Designing a minibinder against a Fomitopsidaceae SHSP domain

The site on this SHSP domain-containing protein from Fomitopsidaceae posed a mixed chemical problem. Its strand edges offered backbone hydrogen bonds, its hydrophobic side chains needed cover, and acidic and basic patches flanked them. All complexes described here were modeled, and every binding outcome is a prediction drawn from those models.

Target sequence: MFMQRSSEQYTFCARVPKGLSTEMVTVYVKRGCRLAVVADAWHLEHDAHCKWEIGFTPGDVNLSAVHVLLDASGNLTLNVPRRGLVSEEHALPTFL

Starting binder: SERERLIKRLRRWRRSSAEILEEVSEMIAEGEEVAAYGTEFFEDLHAPPTEPSYYKPFPGEEAQEILRKRIEWIDEKIAELEQ

The binder laid its first helix across the target, paired a short strand with the target's Val27 and Val29, and ran a loop alongside the target's Val68 to Leu70.

Trial 1 applied R9N+Y55L to the starting design. Binder Arg9 had touched target Trp42, bonded to the Leu44 backbone and formed a salt bridge with Asp47. Binder Tyr55 had lain against target Thr22, Val25, Val68 and Leu70. The pair ranked better and became the running best. Asn9 touched target Trp42 and hydrogen-bonded to its backbone. Leu55 gave up target Leu70 and a hydrogen bond to Thr22, but kept the other packing and a backbone pairing with Val68. Leucine may have fitted this largely nonpolar patch more comfortably, though neither mutation was tested alone.

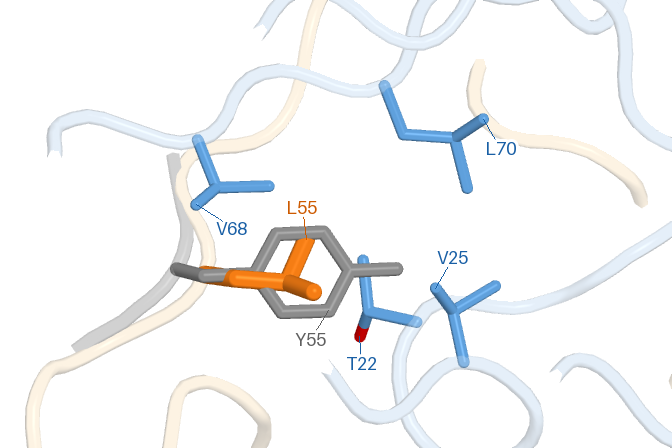
Y55L beside target Thr22, Val25, Val68 and Leu70, with the old side chain gray, the new one orange and target residues blue. These views use one predicted model apiece and draw its polar contacts as dashes; some don't hold up in repeat predictions, and the text doesn't count them.

Trial 2 made V24I+G38D, where binder Val24 had grazed target Tyr28 and binder Gly38 had grazed target Val25. The design ranked about the same. Ile24 reached target Tyr28 and Asp38 hydrogen-bonded to target Thr26, but the cost of partly burying a carboxylate may have offset these gains.

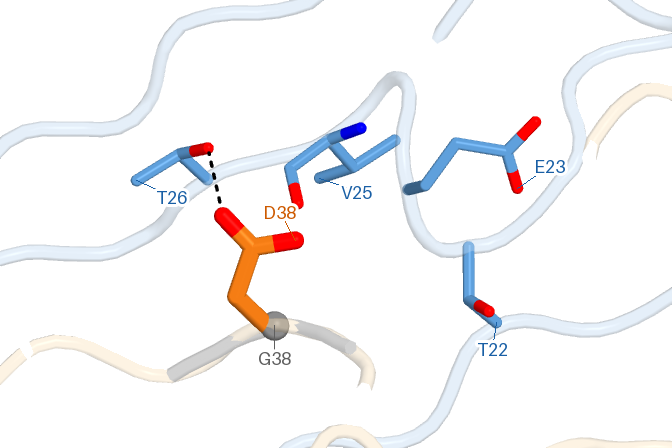
G38D with target Thr22, Glu23, Val25 and Thr26.

In trial 3, E30Q+A35H replaced binder Glu30, salt-bridged to target Arg31, and binder Ala35, paired by its backbone with target Val29. Predicted binding was essentially unchanged. Gln30 held no lasting contact, while His35 kept the pairing and touched target Ser64. The salt bridge appeared dispensable, as solvent-exposed ones often are.

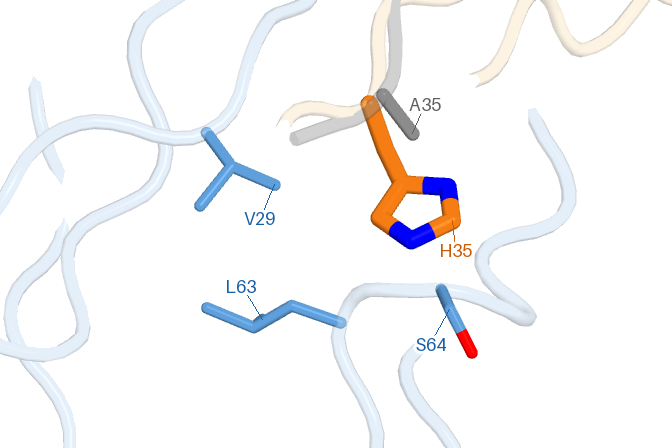
A35H with target Val29, Leu63 and Ser64.

Trial 4 combined N9I+F42M+Y54L. Binder Asn9, Phe42 and Tyr54 had respectively met the target at Trp42, at Glu23, and at His67 and Leu69. The ranking held level. Ile9 still touched target Trp42 without the hydrogen bond, Met42 disengaged, and Leu54 kept both partners. Neither binder ring seemed essential.

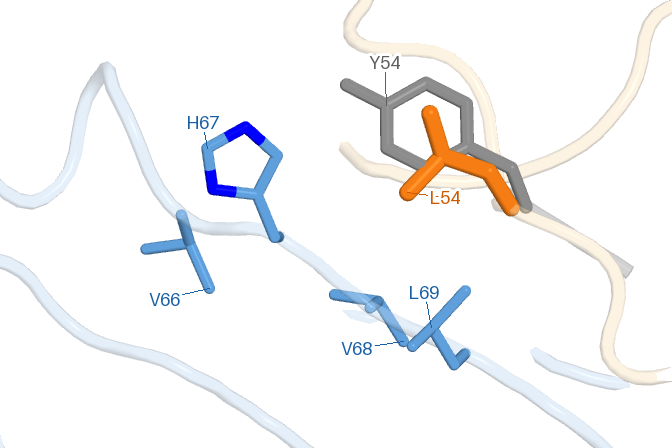
Y54L with target Val66, His67, Val68 and Leu69.

Trial 5, R12Q+W13F, altered binder Arg12, which rested on target His49, and binder Trp13, which spanned target Glu23, Met24, Asp40 and Trp42. It ranked alongside the running best. Gln12 retained target His49, whereas Phe13 kept only Asp40 and Trp42. Binder Phe42 and Leu45 moved against target Trp42, perhaps compensating for the smaller ring.

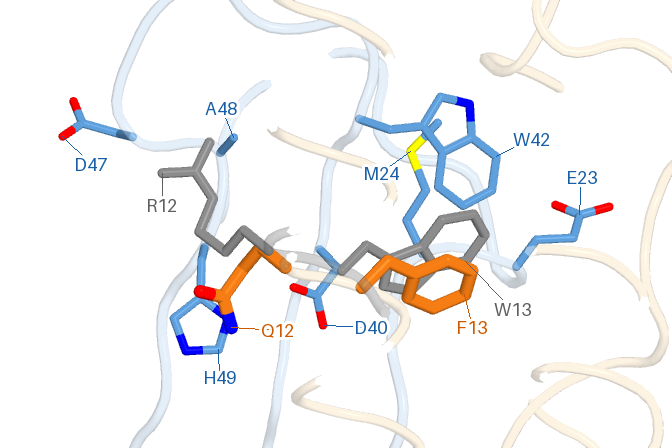
R12Q+W13F with target Glu23, Met24, Asp40, Trp42, Asp47, Ala48 and His49.

Trial 6 introduced E23D+E32R+F42M. Binder Glu23 had bonded to target Tyr28 and Lys30, binder Glu32 had paired with target Arg31, and binder Phe42 had touched target Glu23. The design ranked neither higher nor lower. The shorter Asp23 merely touched target Tyr28, Met42 again disengaged, and Arg32 found target Val29 and Ser64. That alternative perch probably spared it repulsion from target Arg31.

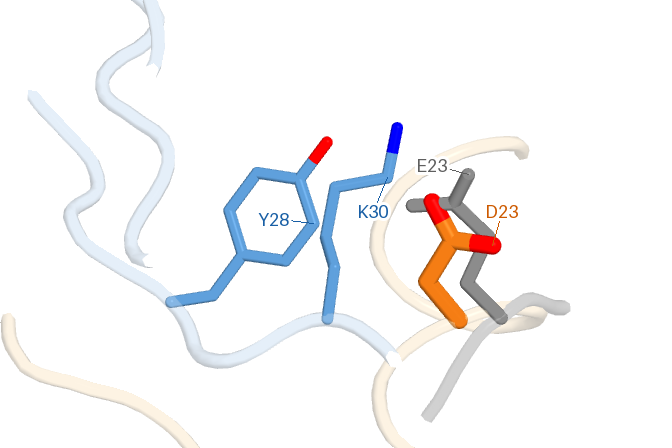
E23D with target Tyr28 and Lys30.

With E30R+V34K+Y54K, trial 7 changed the binder's Glu30, paired with target Arg31, its Val34, just brushing target Val29, and its Tyr54, lying over target His67 and Leu69. This was predicted to impair binding severely. Arg30 sat close to target Arg31, which lost its contact with binder Met27. Lys34 found no stable partner, and Lys54 kept only target Leu69. Since neutral Gln30 had been tolerated, charge repulsion was a likelier cause than the missing salt bridge, although the lysines could have contributed.

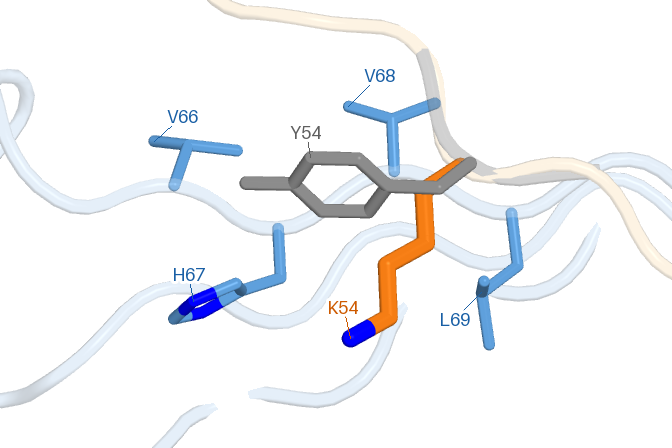
Y54K with target Val66, His67, Val68 and Leu69.

Trial 8 tested E23H+E26W+L45V. Binder Glu23 and Glu26 had formed salt bridges with target Lys30 and Arg31 respectively, and binder Leu45 had skimmed target Ser21. The ranking hardly moved. His23 lay against target Tyr28, Lys30 and Arg31, bonding to the last one's backbone, Trp26 covered Arg31, and Val45 had no persistent contact. Packing against long basic side chains apparently could substitute for charge pairing.

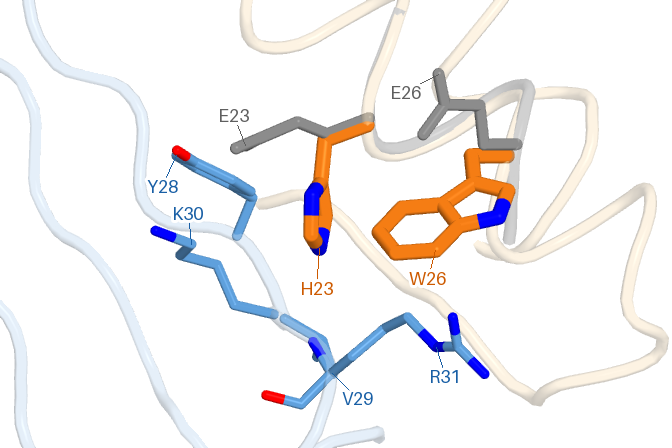
E23H+E26W with target Tyr28, Val29, Lys30 and Arg31.

Trial 9 made E26Q+T50F+L55S. Binder Glu26 had paired with target Arg31, binder Thr50 had been unengaged, and binder Leu55 had nestled among target Thr22, Val25 and Val68. The result ranked far worse. Gln26 and Phe50 only grazed target Arg31 and Ala72 respectively, while Ser55 lost both the packing and the backbone pairing with target Val68. A small polar residue at 55 probably left the loop unanchored, though the other mutations were not excluded.

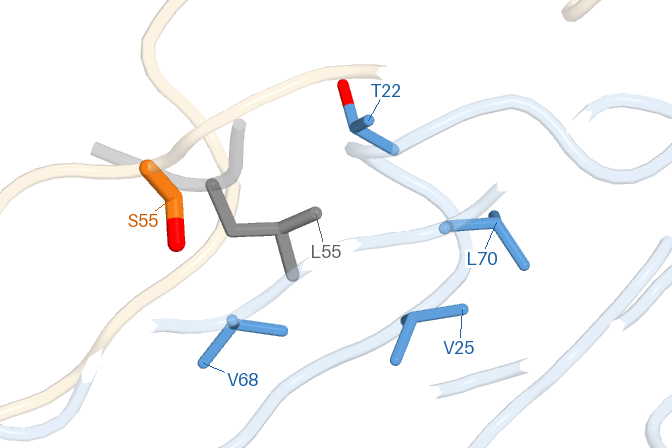
L55S with target Thr22, Val25, Val68 and Leu70.

In trial 10, E30I+L45F+Y54F replaced binder Glu30 at target Arg31, binder Leu45 near target Ser21, and binder Tyr54 over target His67 and Leu69. It ranked much like the running best. Ile30 leaned on target Arg31, Phe45 found no regular partner, and Phe54 kept the tyrosine's contacts. Position 30 again seemed to accept an uncharged residue.

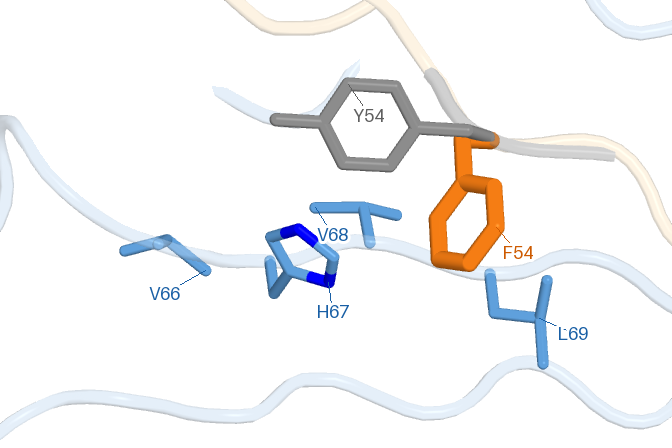
Y54F with target Val66, His67, Val68 and Leu69.

Trial 11 was E23R+Y37L. Binder Glu23 had engaged target Tyr28 and Lys30. Binder Tyr37 had paired with target Val27, lain against Val27, Val66 and Val68, and hydrogen-bonded to the target backbone from Leu63 to Val66. The pair ranked lower. Arg23 scarcely reached target Tyr28, and Leu37 retained only Val27. Leucine lacks tyrosine's reach and hydroxyl, which plausibly explained the drop, but a positive charge near target Lys30 may also have hurt.

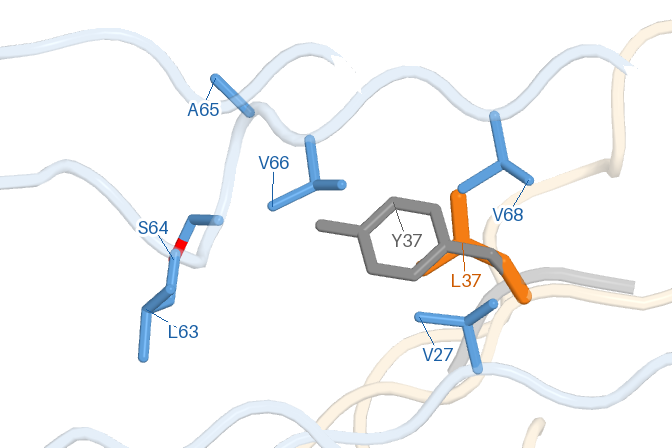
Y37L with target Val27, Leu63, Ser64, Ala65, Val66 and Val68.

Trial 12 tried P48L+Y54F, where binder Pro48 had touched target Gly19 and binder Tyr54 had covered target His67 and Leu69. Predicted binding stayed about the same. Both replacements preserved those contacts, suggesting little role for the proline's rigidity or the tyrosine's hydroxyl.

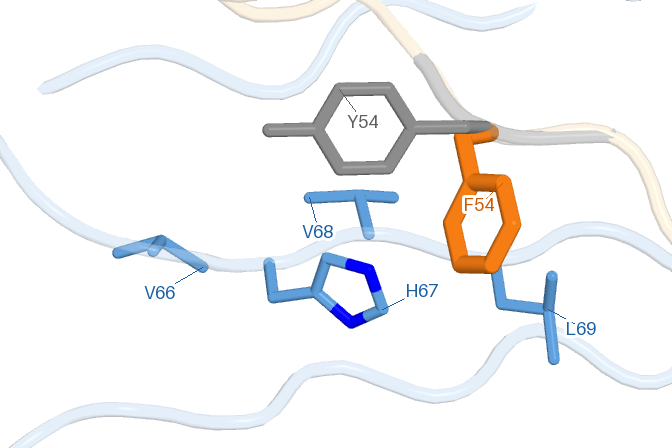
Y54F against target Val66, His67, Val68 and Leu69.

Trial 13 brought R5F+E32Q+Y54F. Binder Arg5 had bonded to the target's Leu44 backbone and touched Glu45, binder Glu32 had paired with target Arg31, and binder Tyr54 had met target His67 and Leu69. The design ranked no differently. Phe5 rested on target Leu44 and Glu45, Gln32 drew back from Arg31, and Phe54 behaved as before. These peripheral polar bonds seemed replaceable.

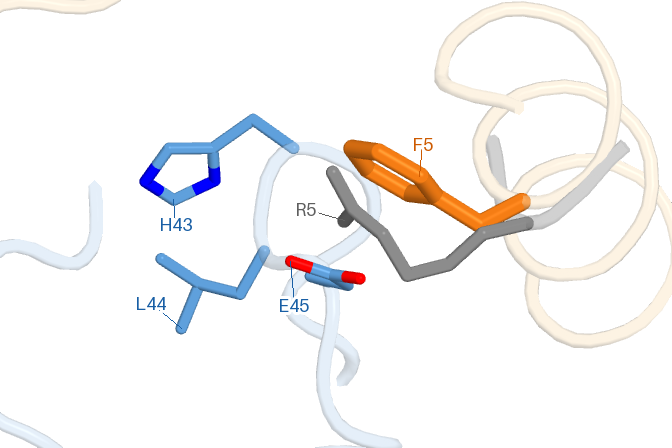
R5F with target His43, Leu44 and Glu45.

Trial 14 applied T39N+F41Y+H46F to the binder's loop. Its Thr39 had touched target Thr22 and Glu23, its Phe41 had skimmed target Glu23, and its His46 had met target Trp42 and His43. The rank was similar. Asn39 added a hydrogen bond to target Thr22, Tyr41 stayed marginal, and Phe46 came away. The gain and loss were probably small or offsetting.

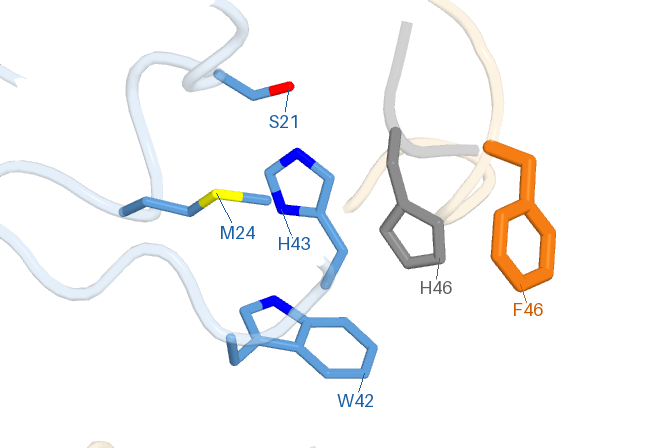
H46F with target Ser21, Met24, Trp42 and His43.

Trial 15 combined A35I+P52Y+L55V. Binder Ala35 had paired with target Val29, binder Pro52 had touched target Asp71, and binder Leu55 had contacted target Thr22, Val25 and Val68. The combination was predicted to impair binding. Ile35 added packing with target Val29 and Ser64, and Tyr52 added Leu69, but Val55 no longer reached Val25. Together with the serine result, this suggested that position 55 needed length as well as hydrophobicity, although losing the proline might also have loosened the loop.

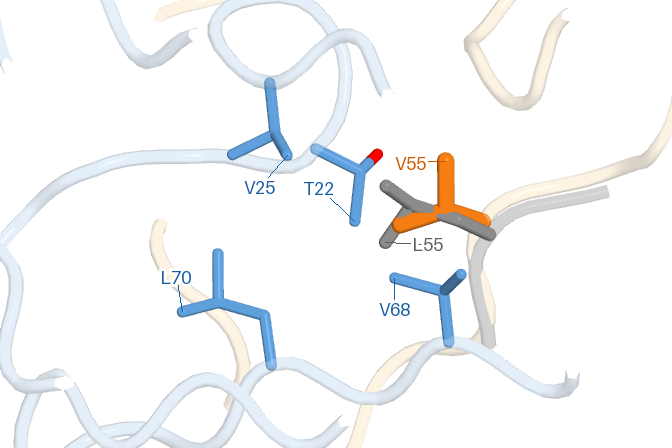
L55V with target Thr22, Val25, Val68 and Leu70.

In trial 16, W13F+A35I changed binder Trp13, set among target Glu23, Met24, Asp40 and Trp42, and binder Ala35, opposite target Val29. It ranked level with the running best. Phe13 lost only target Glu23, and Ile35 again met Val29 and Ser64. Isoleucine was therefore unlikely to have caused the preceding drop.

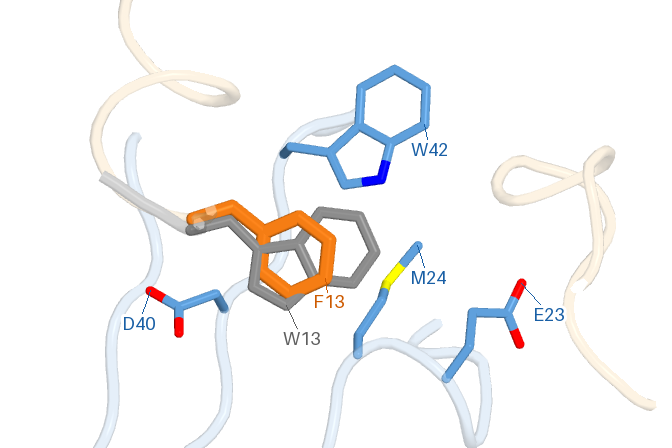
W13F with target Glu23, Met24, Asp40 and Trp42.

Trial 17 made A35I+G38T+Y54K. Binder Ala35 had paired with target Val29, binder Gly38 had hardly reached target Val25, and binder Tyr54 had covered target His67 and Leu69. The design ranked higher and became the running best. Ile35 met target Val29 and Ser64, and Lys54 kept Leu69. Thr38 hydrogen-bonded to the backbone of target Thr22 and Val25, while neighboring binder Thr39 gained bonds to target Thr22 and Glu23. Threonine suits a strand and, unlike the earlier aspartate, can donate a hydrogen bond without burying charge. It was a plausible contributor, but was never isolated. The result also made Lys54 an unlikely culprit in trial 7.

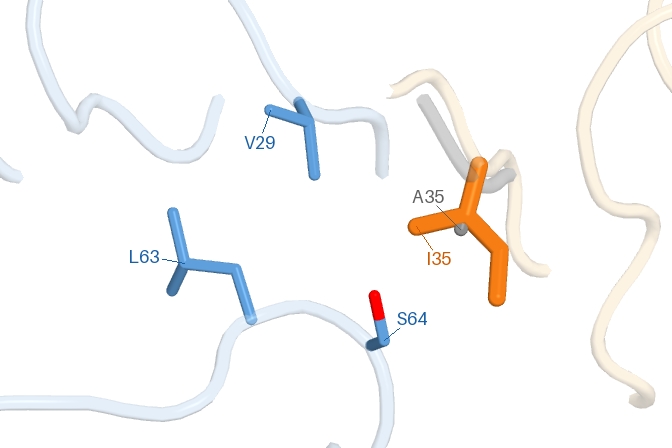
A35I with target Val29, Leu63 and Ser64.

Trial 18 added T39E+K54E, replacing binder Thr39, bonded to target Thr22 and Glu23, and binder Lys54, resting on target Leu69. Predicted binding changed little. Glu39 touched the same residues without hydrogen bonds, and Glu54 shifted to target His67. Thr39's bonds thus seemed inessential, and position 54 appeared to accept either charge.

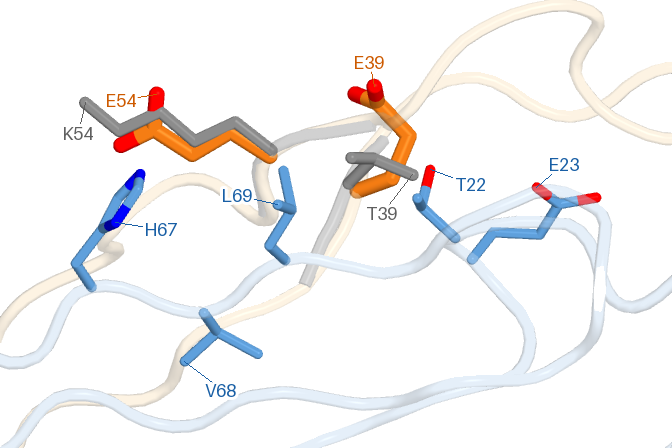
T39E+K54E with target Thr22, Glu23, His67, Val68 and Leu69.

Trial 19 tested R5Q+L6I. Binder Arg5 had engaged target Leu44 and Glu45, and binder Leu6 had touched target Trp42 and His43. The design ranked about the same. Gln5 met target Glu45 and His46, and Ile6 kept Trp42. Binder Glu2 approached the like-charged target Glu45 without evident cost, perhaps because this end of the helix was exposed to solvent.

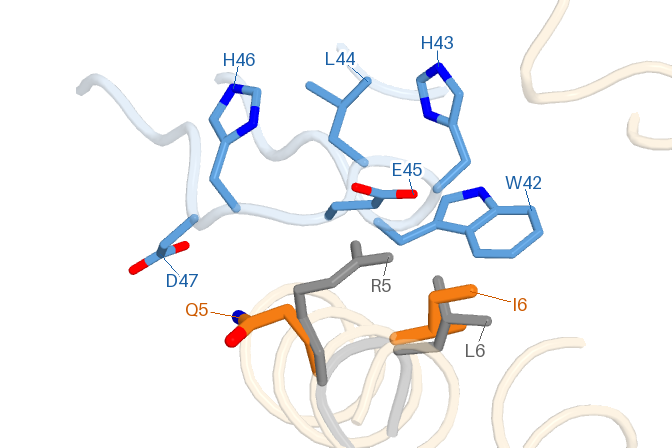
R5Q+L6I with target Trp42, His43, Leu44, Glu45, His46 and Asp47.

The best design overall came from trial 17 and carried R9N+A35I+G38T+Y54K+Y55L. It ranked better than the start, and its interface was modeled with confidence.

Final binder: SERERLIKNLRRWRRSSAEILEEVSEMIAEGEEVIAYTTEFFEDLHAPPTEPSKLKPFPGEEAQEILRKRIEWIDEKIAELEQ

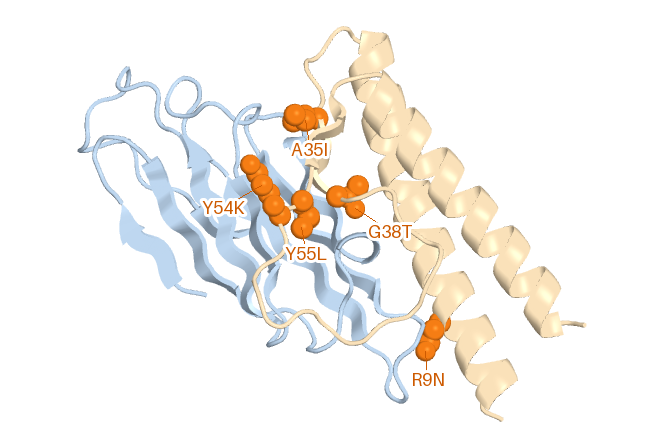
The whole final complex, with the target pale blue, the binder pale orange and side chains that differ from the start as orange spheres.

Although mutations were always tested in groups, the predictions favored a binder anchored along the target's strand edges. They favored leucine at binder position 55, long enough to reach target Val25 while pairing with Val68, and tyrosine at 37, combining hydrophobic packing with hydrogen bonds to the target's Leu63 to Val66 backbone. The best design also had Ile35 against target Val29 and a small, neutral hydrogen-bond donor, Thr38, between them along the binder chain. Target Trp42 stayed covered by binder Leu6, Leu10, Trp73 and an aromatic residue at 13, where tryptophan or phenylalanine served. Binder positions 5, 39 and 54 were permissive, and individual salt bridges to target Lys30 and Arg31 were negotiable. The predictions argued against shortening the side chain at 55, removing the tyrosine at 37, or placing positive charge at 23 or 30, facing the target's basic patch.